The binder covers a mixed surface on a bacterial DUF234 domain-containing protein: one side of a helix, parts of its strands, and loops rich in serine and threonine. Two phenylalanines lie among these polar and charged groups.

Target sequence: MPPLGRTEDLARQWCFEHASRDTLGGVASTVRPTELPCREHRRGHELDVVVTETTSFAADRITAIGEAKSTEAPVDVPELERLEHLRGLLPAGKVGALPKLILFARSGFSAALVRLAGRRPDVELVHLGRLYGGD

Starting binder, an 89-residue minibinder: SAREYLEAVERFLDRLESDPEYKRLSKLPYSTGMVELLRRMVAEAKTREQLKKLLEVFEKFVDTLRGRYGLDVSKFGSEEVVEAYERAV

Predicted structure:
């Protein structure tokens, strides 16, 4: 068995192998990482997953963004808040509707985050550890 | 001609959708969505810029089929599409 890939690589692969149109906010034509500028730090914030959709000859639009977490602790509400902040940094000309927020975790999600996501149609939680397993 | 190029894309998609190795992939939202997109773009394309965009989308799909799904895309005529595009411009 090959060793597990990096969590962000598994997250992007998941988008092509398992994700629904609803989870990604559209049909992914590309899924790539990016760096978003931040004035305060004079360097970019890294974003593991950026999903874009092509809808014919119109300009491509970002439909979802995501972060992949490999920590042993369950992913919790602060990670969602960070991803919401990054959504606010997206260039306005490149978003159409509100992009989906996707958290990918190897270890799982806190109960608080699961309940919050259940109330938020723009939030998706993906448990990579269960799908791709360990060695 | 532009017509020959557009027909080459349609033939690629027809061959792909008929292939037994592709049938398992045809249930994935990405694959279904990209085929629908490409067919719509073929139907709508009018300008040189649109023919170029169609090729870019086509090549991304081919790269994914080959790189992530392991399909031998040349048996569907991927090179024929590129050659027909070059004759059309």
């Amino acid at each position: 068995m090959p060793p597990l890939g990096r969590t962000e690589d598994l997250a992007r692969q998941w988008c092509f192998e398992h994700a629904s149109r609803d989870t990604l906010g559209g049909v992914a034509s590309t899924v790539r990482p990016t760096e978003l500028p931040c004035r305060e730090h004079r360097r970019g914030h890294e974003l593991d997953v950026v999903v874009t959709e092509t809808t014919s000859f119109a300009a491509d639009r970002i439909t979802a963004i995501g972060e992949a977490k490999s920590t042993e602790a369950p992913v919790d509400v602060p990670e969602l808040e960070r991803l919401e902040h990054l959504r606010g940094l997206l260039p306005a000309g490149k978003v159409g509707a509100l992009p989906k927020l996707i958290l990918f975790a190897r270890s799982g999600f806190s109960a608080a985050l699961v309940r919050l996501a259940g109330r938020r149609p723009d939030v998706e939680l993906v448990h990579l550890g269960r799908l791709y397993g360990g060695d | 001609s532009a017509r020959e190029y557009l027909e080459a894309v349609e033939r690629f998609l027809d061959r792909l959708e008929s292939d037994p190795e592709y049938k398992r992939l045809s249930k994935l939202p990405y694959s279904t969505g990209m085929v629908e997109l490409l067919r719509r773009m073929v139907a709508e394309a009018k300008t040189r810029e649109q023919l170029k965009k169609l090729l870019e989308v086509f090549e991304k799909f081919v790269d994914t089929l080959r790189g992530r799904y392991g399909l031998d895309v040349s048996k569907f005529g991927s090179e024929e599409v590129v050659e027909a595009y070059e004759r059309a411009v």

Every structure and binding effect described here is computed, not measured. The starting binder meets the target through its third and fourth helices, and each variant is built on the current lead, the best design so far.

The first variant combines Met41Gly and Gln50His. The binder's Met41, in helix 3, lies against target Ser56 and Phe57, and its Gln50, in helix 4, against Phe57. If tested, this pair should come out far ahead of the starting design, and it becomes the current lead. Both new residues only graze the target, while binder Leu37 trades target Thr54 for Val27 and Glu53. Removing bulk may let helix 3 settle differently, although neither swap is tried alone.

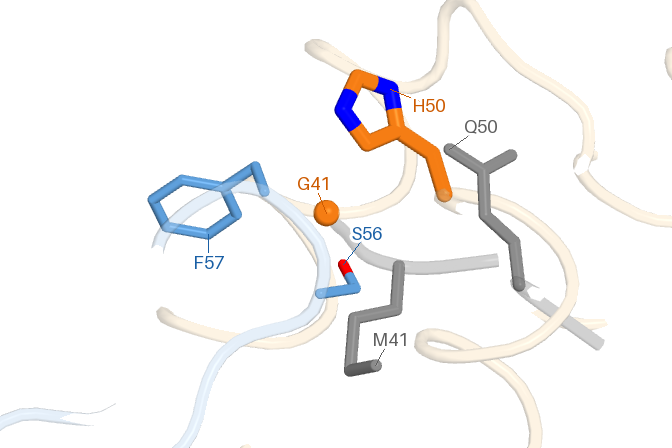
Met41Gly and Gln50His beside target Ser56 and Phe57, with old side chains gray, new ones orange and target residues blue. Throughout, dashed lines are the polar contacts of just the one model drawn; the text follows the consensus of the predictions, so the two can differ.

Pro29Leu and Leu37Val both alter helix 3, where the proline touches target Ala19 and the leucine meets target Val27, Glu53 and Thr55. The modelled hold on the target is far looser than the current lead's. No reliable complex emerges. Valine's shorter reach may leave a gap, but losing the rigid proline could also matter.

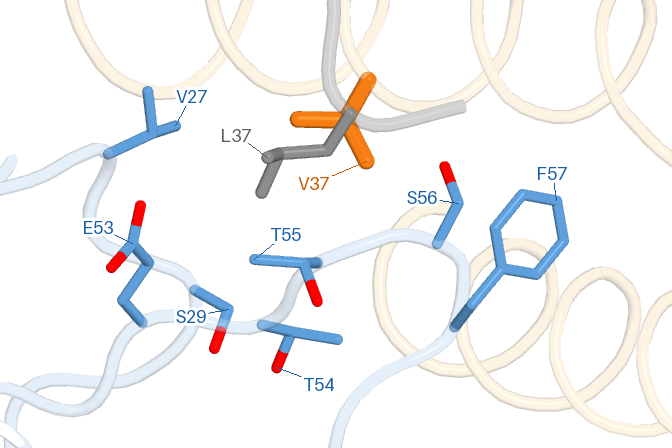
Leu37Val near target Val27, Glu53 and Thr55.

Glu44Ile and Arg68His replace a glutamate resting on target Phe57 and an arginine that lies on target Phe16 and forms a salt bridge with Glu17. This binder is predicted to be much less able to bind, and its placement is uncertain. Histidine, shorter and mostly neutral, is probably a poor substitute in that salt bridge.

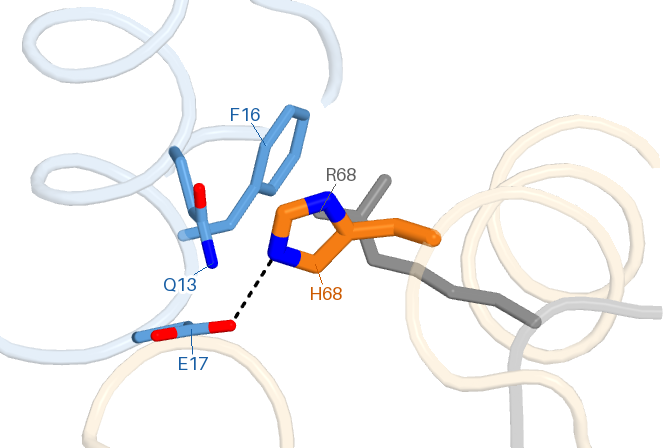
Arg68His near target Gln13, Phe16 and Glu17.

Leu37Ala trims the leucine that meets target Val27, Glu53 and Thr55, while Leu54Glu changes a helix 4 residue touching target Ser56. The computation classes the variant as affinity-lowering. The new glutamate hydrogen-bonds to Ser56, but the alanine scarcely reaches the target. The added bond apparently fails to repay the lost packing.

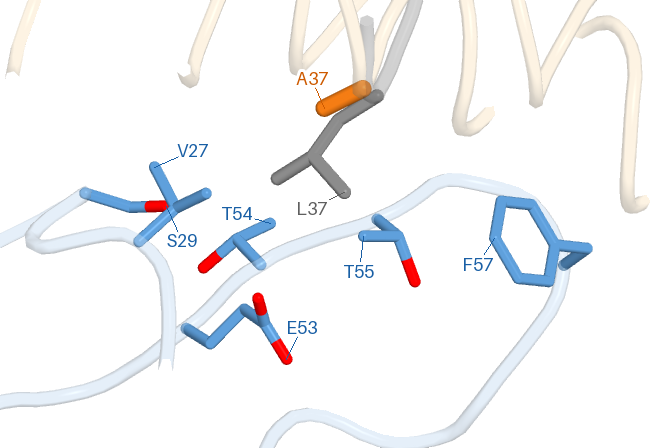
Leu37Ala near target Val27, Glu53, Thr54 and Thr55.

Pro29Gly comes with Lys53Ala. The proline touches target Ala19; the lysine hydrogen-bonds to the backbone of target Thr55, rests on Ser56 and pairs with Asp60. In a test, the variant would be expected to fall far behind the current lead. It finds no dependable binding position. Alanine cannot make the lysine's polar links, and glycine may loosen the start of helix 3.

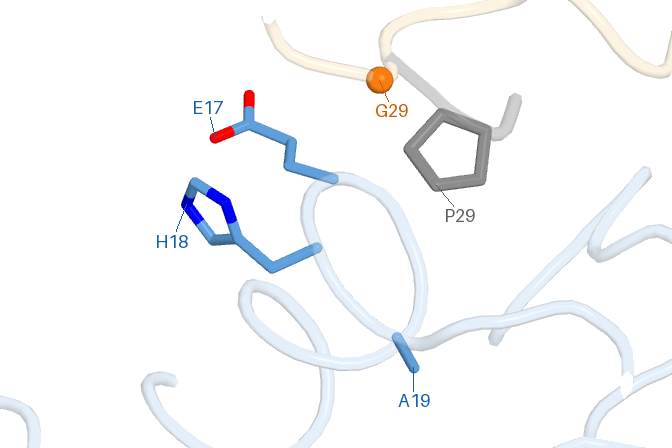
Pro29Gly, laid onto the earlier design's pose, near target Glu17, His18 and Ala19.

Leu28Val and Gly33Ser change residues at the margin of contact: the loop leucine grazes target Glu17, and the helix 3 glycine grazes target Arg21 and Val27. The predicted hold becomes much looser, with no trustworthy complex. Such faint contacts explain little, though the glycine may mark a spot with no room for a side chain.

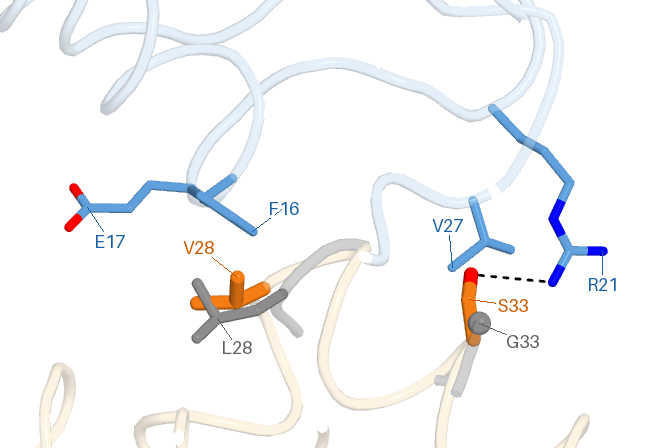
Gly33Ser and Leu28Val near target Phe16, Glu17, Arg21 and Val27.

Met34Gln replaces a methionine lying on target Val27 and Ser29, and Lys53Arg replaces the lysine linked to target Thr55, Ser56 and Asp60. The model leaves this binder better able to bind, and both swaps pass into the current lead. Gln34 hydrogen-bonds to target Ser29. Arg53 keeps the lysine's links and adds a hydrogen bond to the backbone of target Ala58, as its broad guanidinium group allows. Binder Tyr69 also gains a bond to target Glu17. Either swap may help by better matching a polar surface.

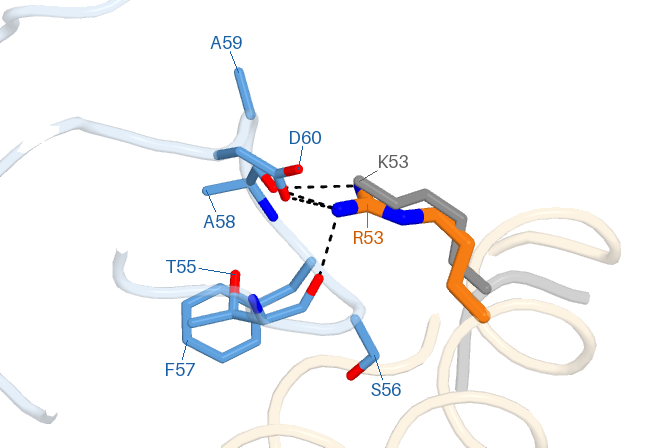
Lys53Arg beside target Thr55, Ser56, Ala58 and Asp60.

Glu44Asp shortens the acid resting on target Phe57, and Arg53Pro removes the arginine tied to target Thr55, Ala58 and Asp60. The variant is predicted to be affinity-lowering. Asp44 still touches Phe57, but Pro53 retains only contact with target Ser56. The lost hydrogen bonds and salt bridge are the likely cost, and proline may also strain helix 4.

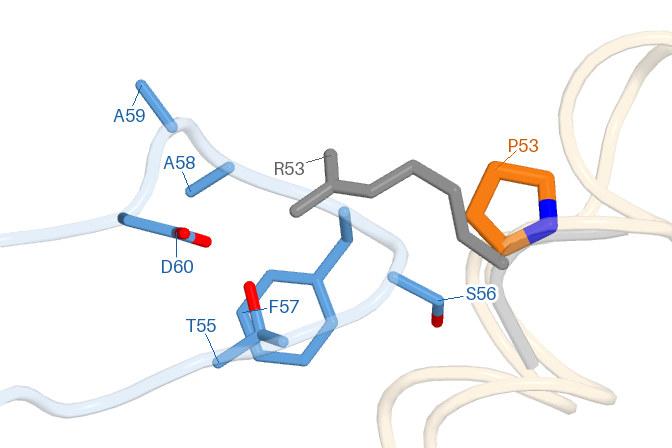
Arg53Pro beside target Thr55, Ser56, Ala58 and Asp60.

Arg53Glu and Arg68Phe replace the arginines that pair with target Asp60 and Glu17, respectively. Put to the test, this variant should trail the current lead by a wide margin. The model cannot place it with confidence. Neither salt bridge can survive, and the new glutamate would probably repel Asp60.

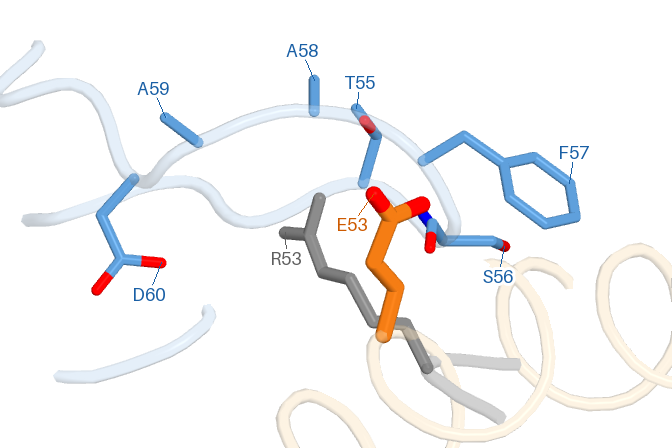
Arg53Glu near target Thr55, Ala58 and Asp60.

Arg40Val alters a helix 3 residue lying on target Phe57, while Arg53Lys restores the lysine where arginine binds target Thr55, Ala58 and Asp60. The computed hold is looser than the current lead's. Val40 still meets Phe57, and Lys53 keeps the salt bridge and the Thr55 bond but misses Ala58. This suggests that positive charge is only part of arginine's value, though the valine may share the blame.

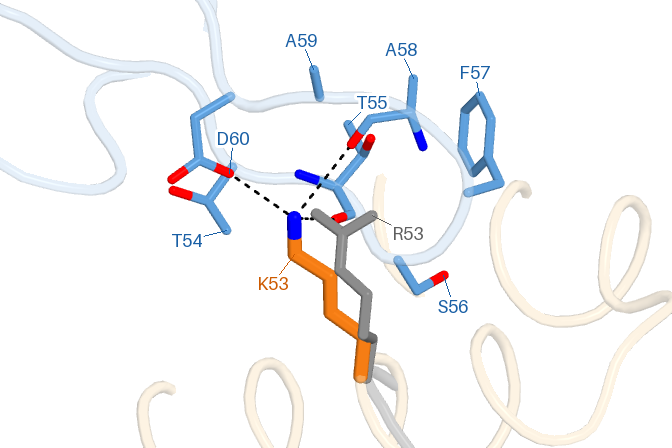
Arg53Lys beside target Thr55, Ser56, Ala58 and Asp60.

Pro29His and Tyr69Arg replace a proline now touching target His18 and Ala19 and a tyrosine hydrogen-bonded to target Glu17. The resulting binder is expected to be less able to bind. His29 extends to target Ser20, and Arg69 forms a salt bridge with Glu17, while binder Arg68 stops packing against that glutamate. The neighbouring arginines may compete, but the contacts offer no clear explanation.

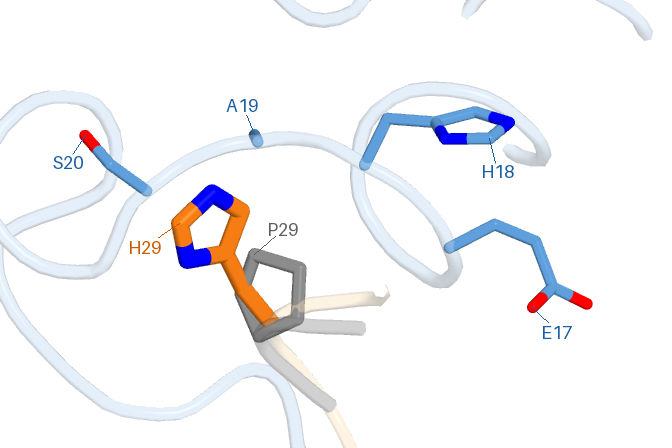
Pro29His beside target Glu17, His18, Ala19 and Ser20.

Pro29Arg changes the same proline against target His18 and Ala19, and Arg40Ala shortens the arginine on target Phe57. The prediction marks this variant as affinity-enhancing, and it becomes the current lead. Arg29 lies along target His18 and Ser20, and its backbone hydrogen-bonds to that of target Glu17. Ala40 still touches Phe57, and binder His50 now packs there too. Proline lacks a backbone NH, so replacing it may permit the new bond. That cannot be the whole story, since variants with leucine, glycine or histidine here fare worse, each with a different partner swap.

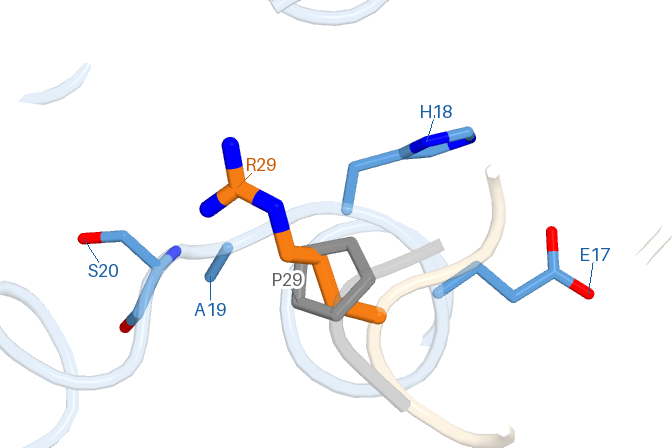
Pro29Arg beside target Glu17, His18, Ala19 and Ser20.

Gly33His enlarges the glycine that grazes target Arg21 and Val27, and Thr64Met changes a helix 4 threonine on target Phe16. If tested, the pair should finish far behind the current lead. His33 presses against Arg21 and Val27, and Met64 stays on Phe16, but binder Leu37 loses target Glu53 and binder Tyr69 stops packing on target Glu17. As with serine, a side chain at 33 may prop the surfaces apart.

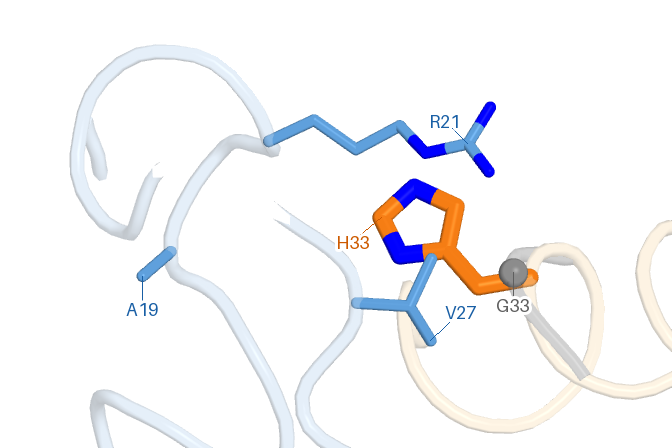
Gly33His beside target Ala19, Arg21 and Val27.

Leu37Phe and Arg68Tyr put aromatic rings in place of the leucine on target Val27, Glu53 and Thr55 and the arginine on target Phe16 and Glu17. The hold is predicted to loosen greatly, and no convincing complex forms. Phenylalanine may be too bulky, while tyrosine, like the other rings tried at 68, gives up the arginine's charge.

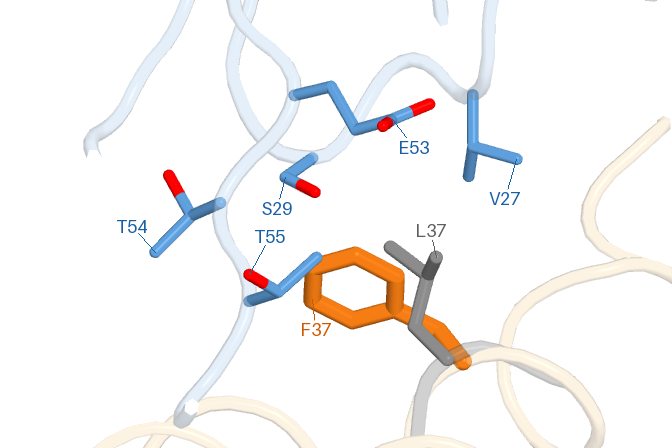
Leu37Phe, laid onto the earlier design's pose, near target Val27, Glu53 and Thr55.

Tyr30Asn and Glu44Tyr change helix 3 residues that rest on target Phe16 and Phe57, respectively. By the model's estimate, this binder is far less able to bind. Its position is unresolved. Asparagine probably covers Phe16 poorly, and a large ring at 44 may crowd Phe57.

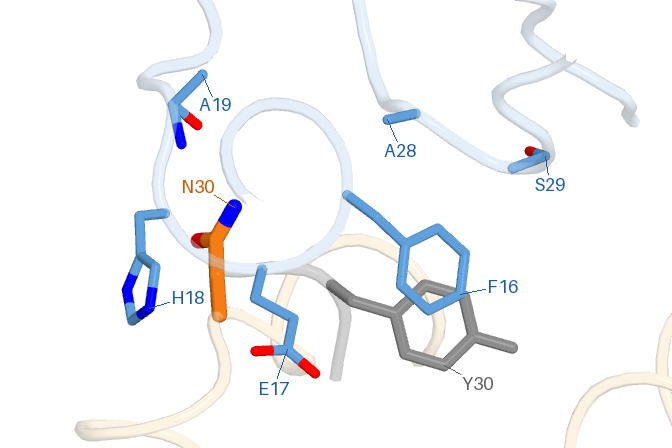
Tyr30Asn, laid onto the earlier design's pose, near target Phe16, Ala28 and Ser29.

His50Phe and Leu54Val alter helix 4 residues touching target Phe57 and Ser56, respectively. The variant is computed to be strongly affinity-lowering, and it cannot be placed reliably. Phenylalanine lacks histidine's polar atoms and valine suits a helix less than leucine does, but the cause remains open.

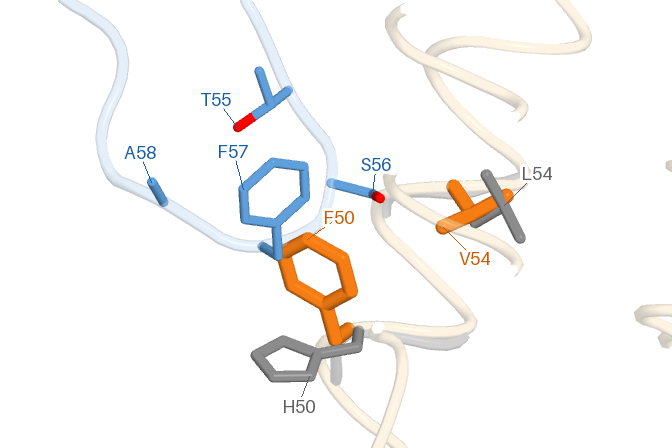
His50Phe and Leu54Val near target Thr55, Ser56, Phe57 and Ala58.

Leu37Phe is next paired with Arg53His, changing the leucine on target Val27, Glu53 and Thr55 and the arginine bonded to target Thr55, Ala58 and Asp60. A test should place this variant far behind the current lead. No credible arrangement appears. Crowding at 37 is again plausible, and histidine probably lacks the reach and charge to stand in for arginine.

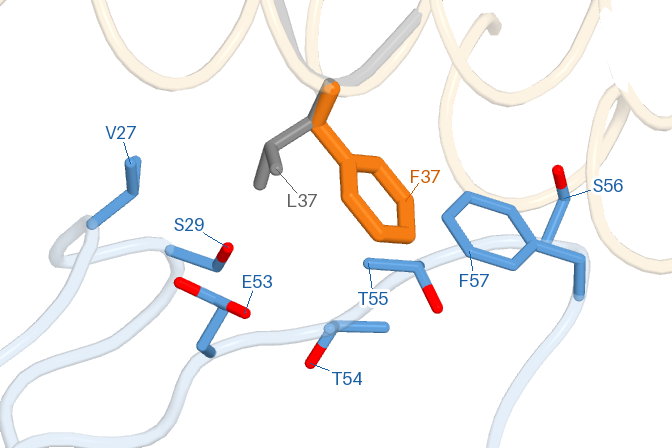
Leu37Phe, laid onto the earlier design's pose, near target Val27, Glu53, Thr54 and Thr55.

Gln34Arg replaces the glutamine hydrogen-bonded to target Ser29, and Gly41Met restores methionine where glycine skims target Ser56 and Phe57. The modelled hold is far looser than the current lead's. Arg34 keeps the Ser29 bond, and Met41 lies on Ser56 and Phe57 again. Binder Leu37 slips from target Val27 and Glu53 back to Thr54, reversing the shift seen in the first variant. This points to bulk at 41 displacing helix 3, although the arginine may contribute.

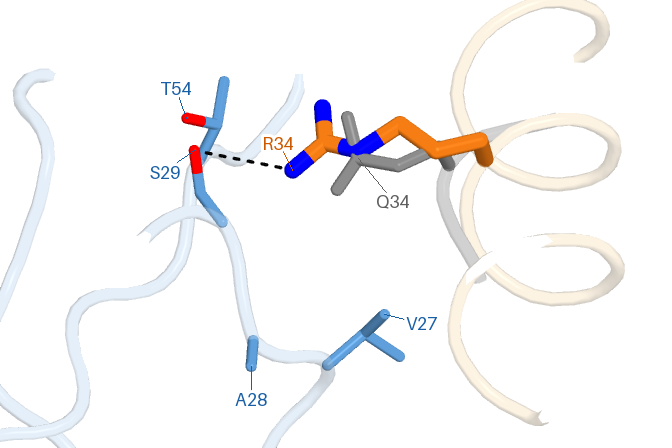
Gln34Arg beside target Val27, Ala28, Ser29 and Thr54.

The best design overall carries Pro29Arg, Met34Gln, Arg40Ala, Met41Gly, Gln50His and Lys53Arg. It is predicted to bind far better than the starting design, with a confidently modelled interface.

Final binder sequence: SAREYLEAVERFLDRLESDPEYKRLSKLRYSTGQVELLRAGVAEAKTREHLKRLLEVFEKFVDTLRGRYGLDVSKFGSEEVVEAYERAV

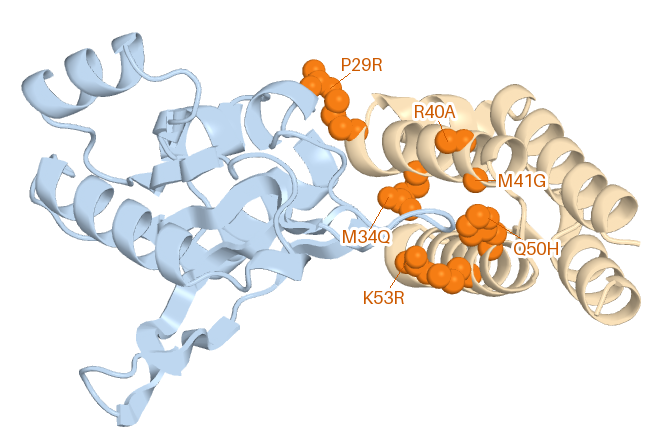
The final complex, with the target pale blue, the binder pale orange and side chains that differ from the start as orange spheres.

Because the swaps come in pairs, preferences at single positions remain inferences. The predictions favor a long, positively charged side chain toward each end of the site: binder Arg53 for target Asp60 and the backbone of Thr55 and Ala58, and binder Arg68 for target Glu17 and Phe16. Between them, they favor a medium-sized hydrophobic residue, binder Leu37, against target Val27, Glu53 and Thr55, and a neutral hydrogen-bonding one, binder Gln34, for target Ser29.

Around target Phe16, the favored design keeps binder Tyr30 and Thr64, with binder Arg29 and Tyr69 bonding to target Glu17 and binder Glu36 pairing with target Arg21. Around target Ser56 and Phe57, it combines the binder's small Ala40 and Gly41 with its Glu44, His50 and Leu54. The predictions weigh against adding a side chain at binder position 33, restoring bulk at 41, shrinking or enlarging Leu37, and giving up the arginine at 53 or 68. They appear to reward close seating of the helices and well-placed polar groups more than added contact alone.